Client: How does a nanobody grip exposed strands where greasy side chains lie among charges and backbone groups that need hydrogen bonds? My target is a BrnT family toxin from Saprospirales.

Target: MPKFEWDDNKNESNQRKHKISFEDASDVFNDEDRLHYVVKRNDETRYVTIGKAFQVFVTVVYTMRELIIRIISARRSSKEERNEYLANKFSKSDDNNE

Starting nanobody: QVQLVESGGGLVQPRGSLRLSCAASGFTGTIDMASWYRQAPGKEREMVSTIDVVEDDTNYSDSVKGRFTISRDNAKNTVYLHMNSLKPEDTAVYYCNALLGRRAPWGQGTQVTVSS

Structure prediction before any mutation:
Amino acid sequence: MPKFEWDDNKNESNQRKHKISFEDASDVFNDEDRLHYVVKRNDETRYVTIGKAFQVFVTVVYTMRELIIRIISARRSSKEERNEYLANKFSKSDDNNE
Amino acid sequence: QVQLVESGGGLVQPRGSLRLSCAASGFTGTIDMASWYRQAPGKEREMVSTIDVVEDDTNYSDSVKGRFTISRDNAKNTVYLHMNSLKPEDTAVYYCNALLGRRAPWGQGTQVTVSS
Repeated sequence: MPKFEWDDNKNESNQRKHKISFEDASDVFNDEDRLHYVVKRNDETRYVTIGKAFQVFVTVVYTMRELIIRIISARRSSKEERNEYLANKFSKSDDNNE
Repeated sequence: QVQLVESGGGLVQPRGSLRLSCAASGFTGTIDMASWYRQAPGKEREMVSTIDVVEDDTNYSDSVKGRFTISRDNAKNTVYLHMNSLKPEDTAVYYCNALLGRRAPWGQGTQVTVSS
């Protein structure tokens, strides 16, 4: 597992708002079927991953600080995000859209 | 389909060198980031190096700084780990992970053994 960090106050507010701690959300990085994308704004790069943490679909926003993953926010994935994850996962088994 | 295949591992003497390769197959897009991890017997897998293509940045763990160099060849969709001044404690299975398109696949690993 990579190492993680976060702002403790942000983790607490995220837990109140989204019912997900950053500790638990970090499990998404064990999901080999997780999706990713990059968001760039004002010369800041942020990474987003959509995947499963302890059987819950989560969407995690993070940055890299050297070899450390800094978690910025975590929430439950939307229905559209879950559908996208499932569509990508099962395209490997169907494999007819090449 | 997108796959990562590691190669270049083997048995090497202390202070020797190896170059590991992590080749992406079934992928013609852009690598956003790639990382090398290693896992020694009985230990947790640890990240040893990253290359962030979006930020044009490389990083190394303290245990490998100055000895290992990560690089990529975008034309070949391949990431390398150049390992110099190898030590017995570098013995491990080395894995690559990369952010490719919308996916984050892992390779199956390549064994590096540095004799004592």

Consultant: It has to cover the nonpolar patches while giving buried polar groups a partner. All structures and outcomes here are computed, and none is measured. Numbering is sequential along each chain, with no antibody scheme.

Client: Taking the start as the working design, what about Val54Ile + Leu99Ala, in CDR2 and CDR3?

Consultant: It ranks far worse. Binder Val54 originally rests against target Val38 and Thr45, and binder Leu99 against target His36. The variant has no reliable placement, so I cannot separate the added bulk at one site from the lost bulk at the other.

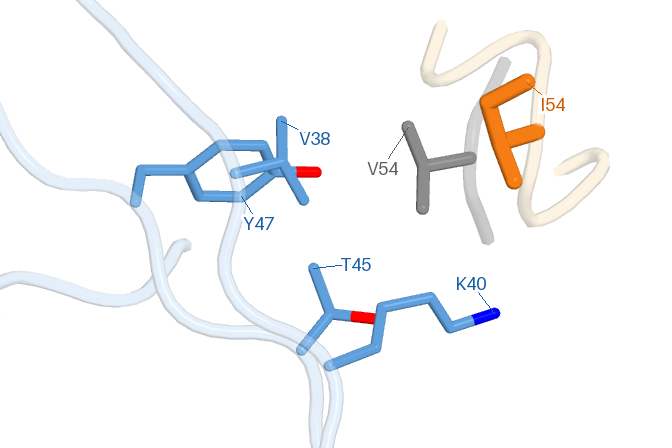
Val54Ile is overlaid on the earlier pose, with the old side chain gray, the new one orange, and target Val38, Lys40, Thr45 and Tyr47 blue. The close-ups each come from a single predicted structure, whose polar contacts are dashed; some don't hold up in repeat predictions, and the text doesn't count them.

Client: What does Glu55Asp do in CDR2?

Consultant: It scores below the working design. Glutamate lies against target Thr45 and hydrogen-bonds to it, whereas aspartate only grazes Thr45 and Lys40. The charge is the same, so lost reach is the likely cost, despite a new backbone hydrogen bond between binder Arg103 and target His36.

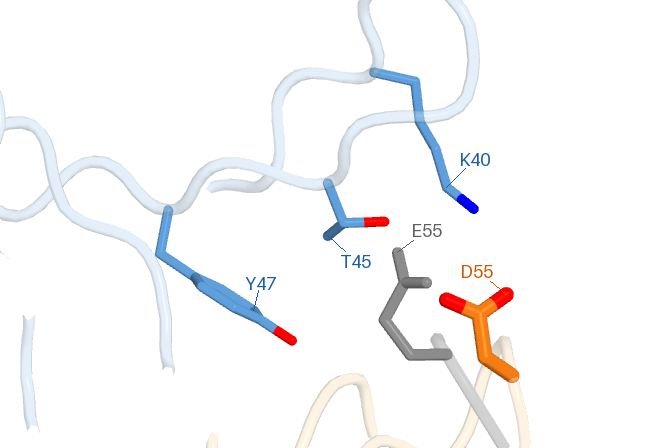
Glu55Asp is shown with target Lys40, Thr45 and Tyr47.

Client: And Val54Leu alone?

Consultant: That is computed to be strongly unfavorable. Valine's fit against target Val38 and Thr45 gives way to an uncertain docking. Leucine branches farther from the backbone, which this version of CDR2 may not accommodate.

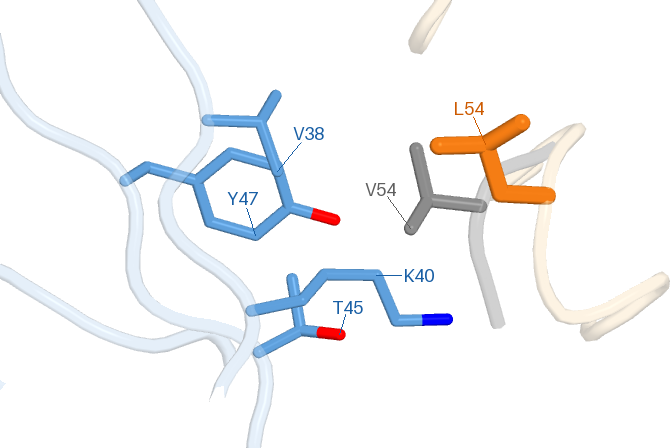
Val54Leu is overlaid on the earlier pose beside target Val38, Lys40, Thr45 and Tyr47.

Client: How about the CDR2 charge reversal Asp57Lys?

Consultant: It is predicted to improve binding and joins the working design. Neither side chain keeps a lasting hold on the target, so contacts do not explain the gain. Reducing the negative charge of this acidic loop is one possibility.

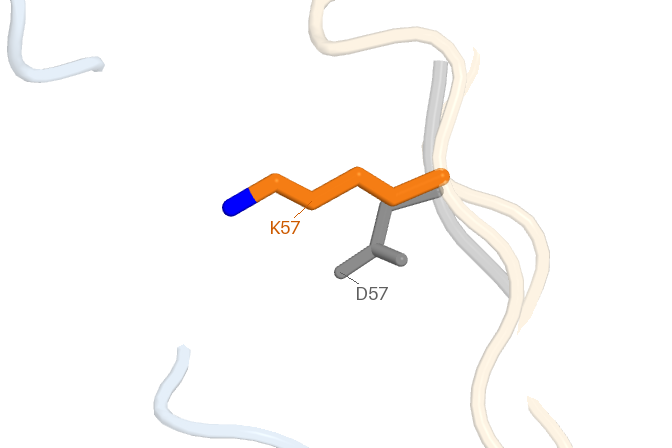
Asp57Lys is shown with no target residue near enough to draw.

Client: What happens with Thr30Asp in CDR1?

Consultant: The ranking is essentially unchanged, and threonine stays. Neither residue engages the target consistently, which may be why the added charge matters little.

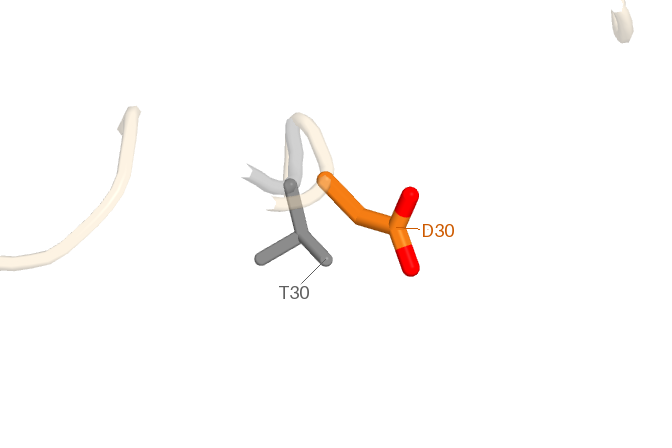
Thr30Asp appears without any nearby target residue.

Client: What about Asp52Pro + Val54Leu, both in CDR2?

Consultant: This variant ranks better, and both swaps are carried forward. Binder Asp52 hydrogen-bonds to target Tyr47, which proline merely brushes. Leu54 keeps valine's contact with target Val38 but not Thr45, and binder Glu55 loses its hydrogen bond to that threonine. Since leucine alone fares badly, context evidently matters. Proline may reshape the loop or spare it a partly buried charge, though Lys57 is now present too.

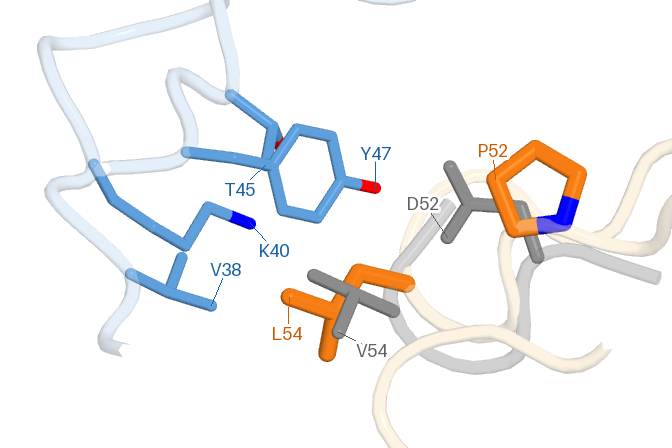
Asp52Pro + Val54Leu is shown with target Val38, Lys40, Thr45 and Tyr47.

Client: How does Leu54Phe + Asn97Gly fare, across CDR2 and CDR3?

Consultant: It scores below the working design. The ring spreads from target Val38 onto Lys40 and Thr45, and binder Glu55 regains its hydrogen bond, while glycine gives up asparagine's faint contact with target Arg34. More contact need not mean a better fit. Either ring bulk or a looser CDR3 could be responsible.

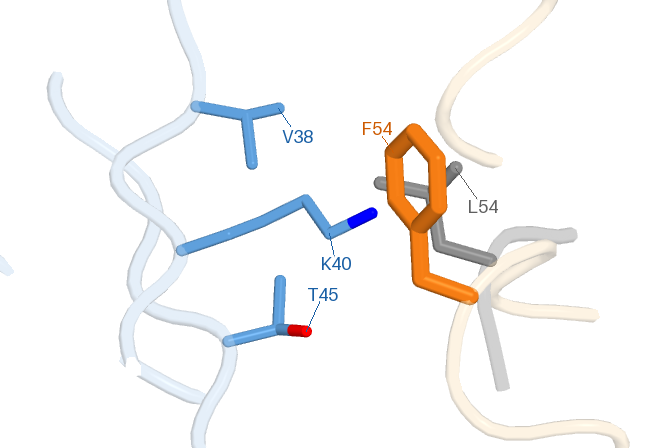
Leu54Phe is shown beside target Val38, Lys40 and Thr45.

Client: And Arg103Ser in CDR3?

Consultant: It is computed to be neutral, so arginine remains. Arginine hydrogen-bonds to the backbone of target Asn88 but sits near the positive target Lys92. Serine only skims target Arg34, His36 and Asn88, so losing the bond may offset losing the repulsion.

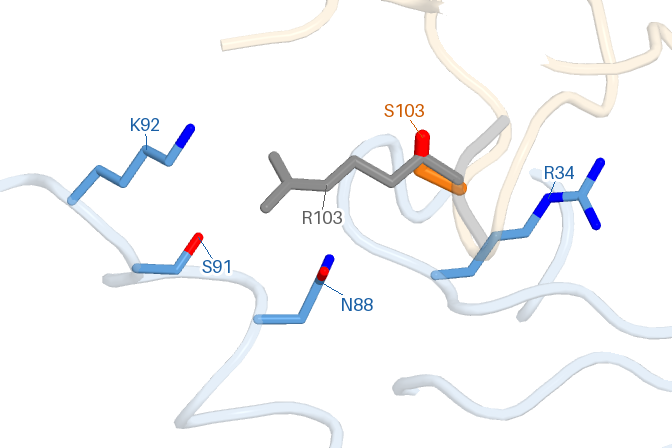
Arg103Ser is shown with target Arg34, Asn88, Ser91 and Lys92.

Client: What of Thr50Ile + Asn97Leu, in CDR2 and CDR3?

Consultant: The pair ranks about level and is not adopted. Isoleucine keeps threonine's contact with target Leu67 and adds Met64, while binder position 97 stays on the fringe of target Arg34. The extra nonpolar surface brings no net predicted benefit.

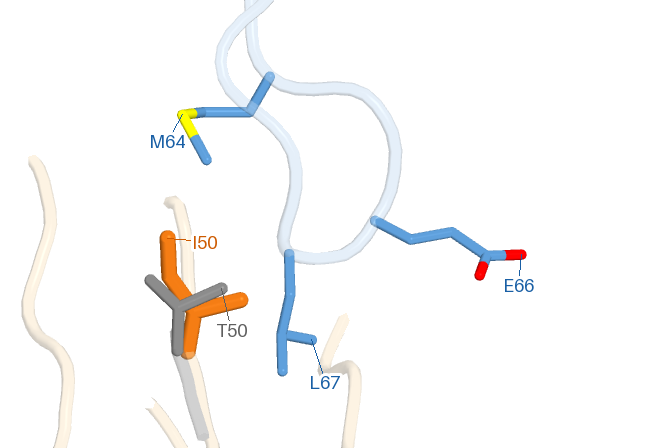
Thr50Ile is shown with target Met64, Glu66 and Leu67.

Client: What does Asp32Tyr + Arg102Gln do, in CDR1 and CDR3?

Consultant: It is predicted to impair binding severely. Tyrosine still meets target Val38 but loses aspartate's hydrogen bond and packing with His36. Glutamine preserves the backbone pairing with target His36, yet drops arginine's additional bond to that backbone and turns the salt bridge with target Glu84 into a hydrogen bond. Binder Ala104 also shifts from target Arg34 to His36. Either swap could contribute to the loss.

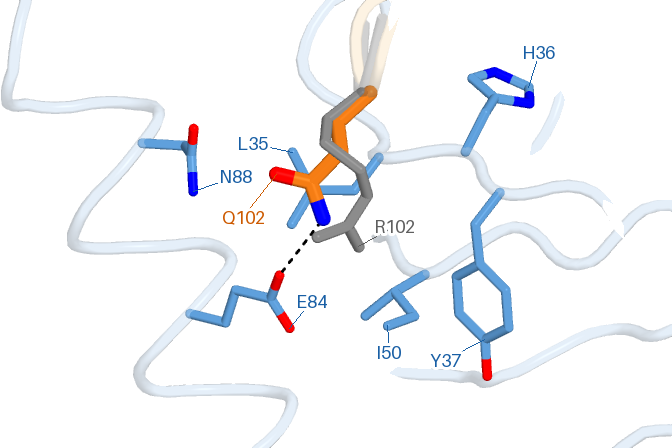
Arg102Gln is shown among target residues including His36, Tyr37 and Glu84.

Client: And Asp32Ser by itself?

Consultant: It ranks far worse. Serine loses the hydrogen bond to target His36 and only just reaches Val38 and Tyr47. Binder Ala104 also leaves target Arg34, and binder Arg103 moves away from target Lys92. Histidine can donate a hydrogen bond to a carboxylate, and a shorter, neutral hydroxyl seems a poor substitute.

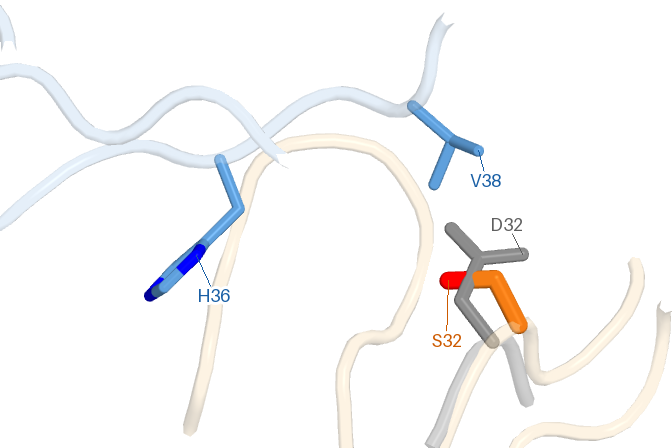
Asp32Ser is shown with target His36 and Val38.

Client: How about Leu54Ile in CDR2?

Consultant: It scores about even with the working design, and leucine stays. Both isomers lean on target Val38, and binder Glu55 recovers its hydrogen bond to target Thr45 with no overall gain. This version of the loop apparently accepts either shape.

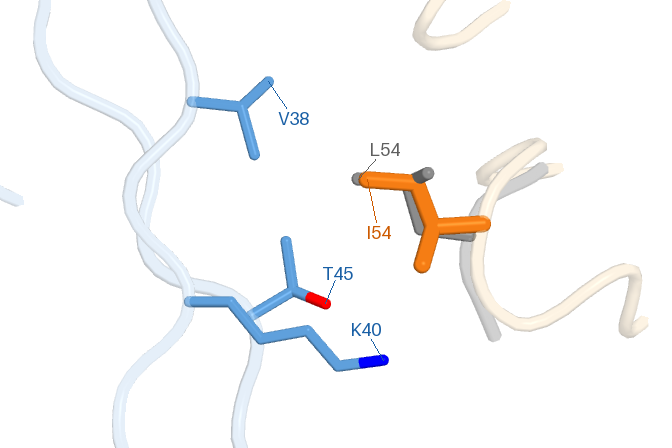
Leu54Ile is shown beside target Val38, Lys40 and Thr45.

Client: What happens with Asp32Leu in CDR1?

Consultant: The swap is computed to be highly unfavorable. Leucine branches like aspartate, but its side chain cannot hydrogen-bond. It loses target His36 and scarcely meets Val38, while binder Ala104 comes off target Arg34. Together with serine, this suggests that the site needs the carboxylate's chemistry.

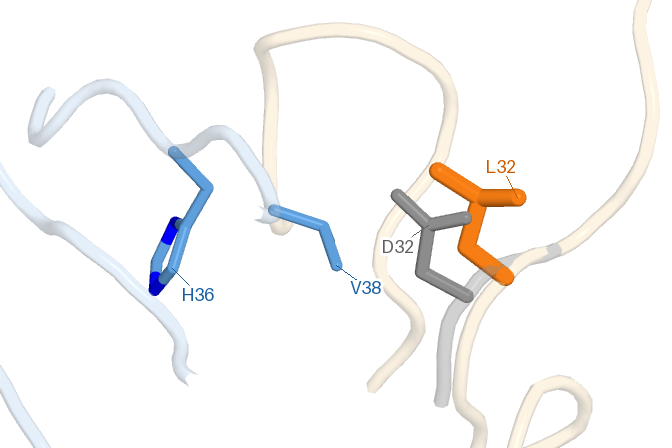
Asp32Leu is shown with target His36 and Val38.

Client: What about Met33Leu + Ala104Trp, in CDR1 and CDR3?

Consultant: That variant scores far below the working design. Beforehand, binder Met33 nestles against target Tyr47 and Met64, and Ala104 against target Arg34. Afterward, no dependable arrangement emerges. Branched leucine might fit worse than flexible methionine, or tryptophan might be too large.

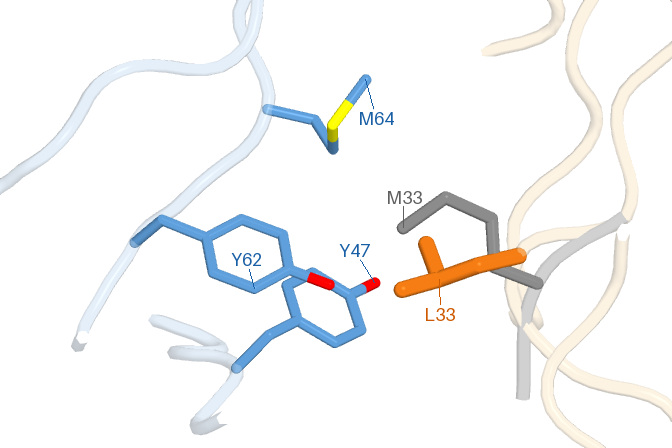
Met33Leu is overlaid on the earlier pose with target Tyr47, Tyr62 and Met64.

Client: And Gly101Ser + Ala104Lys, both in CDR3?

Consultant: Binding is predicted to be greatly impaired. In the working design, Gly101 brushes target His36 and Ala104 lies against target Arg34, but the variant cannot be placed with confidence. Lysine could crowd or repel that arginine, or serine could restrict the loop. Both variants that enlarge position 104 fare badly, although neither isolates it.

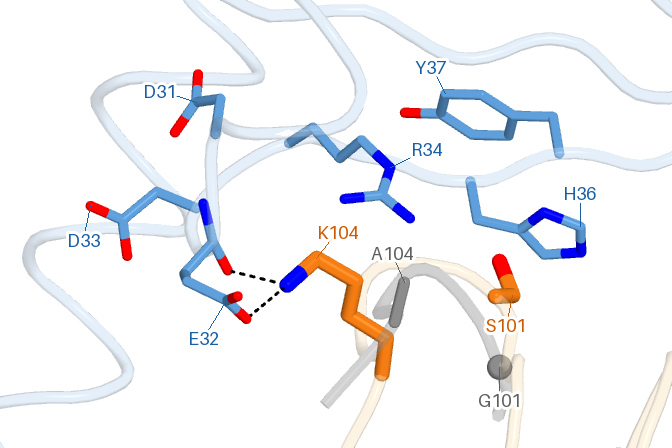
Gly101Ser + Ala104Lys is shown with target residues including Glu32, Arg34 and His36.

Client: How does Arg102Ser fare in CDR3?

Consultant: It ranks worse. Serine retains the backbone pairing with target His36 and lies against Tyr37, but the salt bridge to target Glu84 and the additional bond to the His36 backbone disappear. Arginine's length and charge probably add what the main chain alone cannot supply.

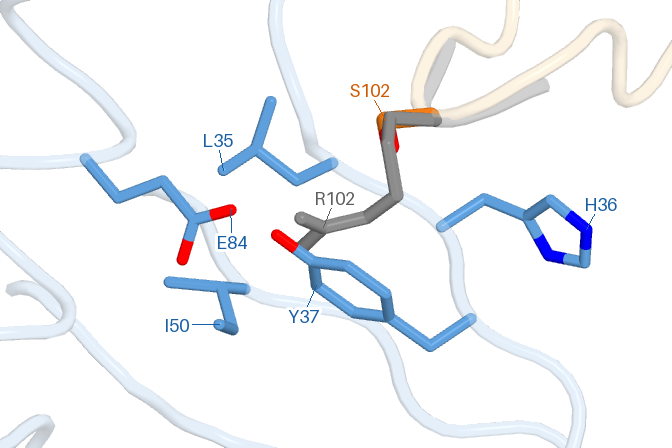
Arg102Ser is shown with target Leu35, His36, Tyr37, Ile50 and Glu84.

Client: What does Leu99Phe do in the same loop?

Consultant: It is computed to be very unfavorable. Phenylalanine contacts target His36 and Tyr47 just as leucine does, but binder Asp32 loses its hydrogen bond to His36 and its packing against target His36 and Val38. The larger ring seems to displace an important neighbor.

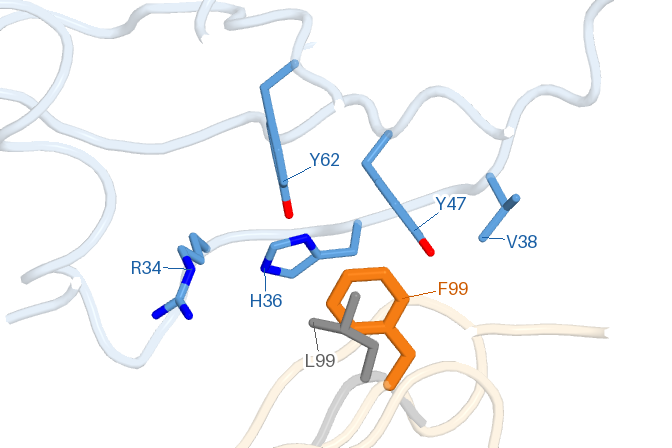
Leu99Phe is shown among target Arg34, His36, Val38, Tyr47 and Tyr62.

Client: What about Pro52Gln in CDR2?

Consultant: It scores above the working design and is carried forward. Where proline hardly reaches target Tyr47, glutamine hydrogen-bonds to it and rests against Met64. Binder Met47 now meets target Met64 too, and binder Glu55 again bonds to target Thr45. The amide plausibly satisfies the tyrosine hydroxyl without the original aspartate's charge.

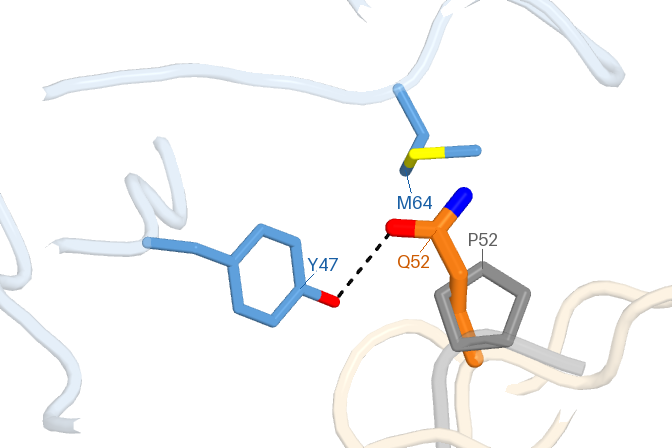
Pro52Gln is shown with target Tyr47 and Met64.

Client: And Gln52Tyr?

Consultant: That ranks far worse. Tyrosine stays against target Met64 but trades the hydrogen bond with target Tyr47 for one to the Glu66 backbone. Binder Met47 loses target Met64, and binder Thr50 loses target Leu67, suggesting that the rigid ring pries this patch apart.

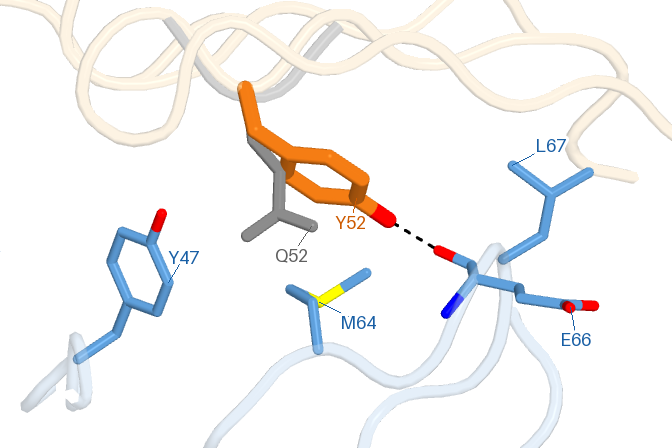
Gln52Tyr is shown with target Tyr47, Met64, Glu66 and Leu67.

Client: Which design comes out best overall?

Consultant: The one carrying Asp52Gln + Val54Leu + Asp57Lys. It ranks far better than the start, and its interface is predicted with confidence.

Final nanobody: QVQLVESGGGLVQPRGSLRLSCAASGFTGTIDMASWYRQAPGKEREMVSTIQVLEDKTNYSDSVKGRFTISRDNAKNTVYLHMNSLKPEDTAVYYCNALLGRRAPWGQGTQVTVSS

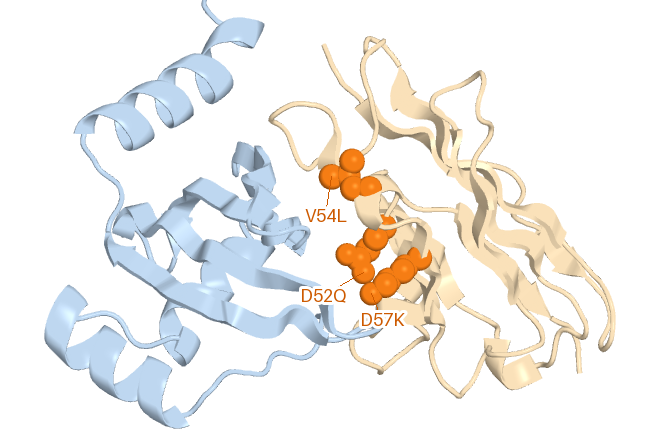
The final complex shows the target in pale blue and the binder in pale orange, with side chains that differ from the start as orange spheres.

Client: So what does this target want from a binder?

Consultant: Around target His36, the predictions favor aspartate at binder position 32, leucine rather than phenylalanine at 99, and arginine at 102, which pairs with the strand backbone and reaches target Glu84.

In CDR2, they favor a neutral amide at 52 for target Tyr47 and Met64, glutamate's reach at 55 for target Thr45, and lysine over aspartate at 57. Leucine or isoleucine at 54 suits target Val38, provided the surrounding loop accommodates it.

Binder Met33, Met47 and Thr50 cover the patch of target Tyr47, Met64 and Leu67. The binder's framework residues Tyr37, Arg45 and Trp106 meet target Pro2, Met1 and Glu32, respectively, though no swap tests them.

The predictions argue against removing the carboxylate at binder position 32, shortening 55 or 102, and placing aromatic rings at 52 or 99. Less certainly, they favor keeping 104 small.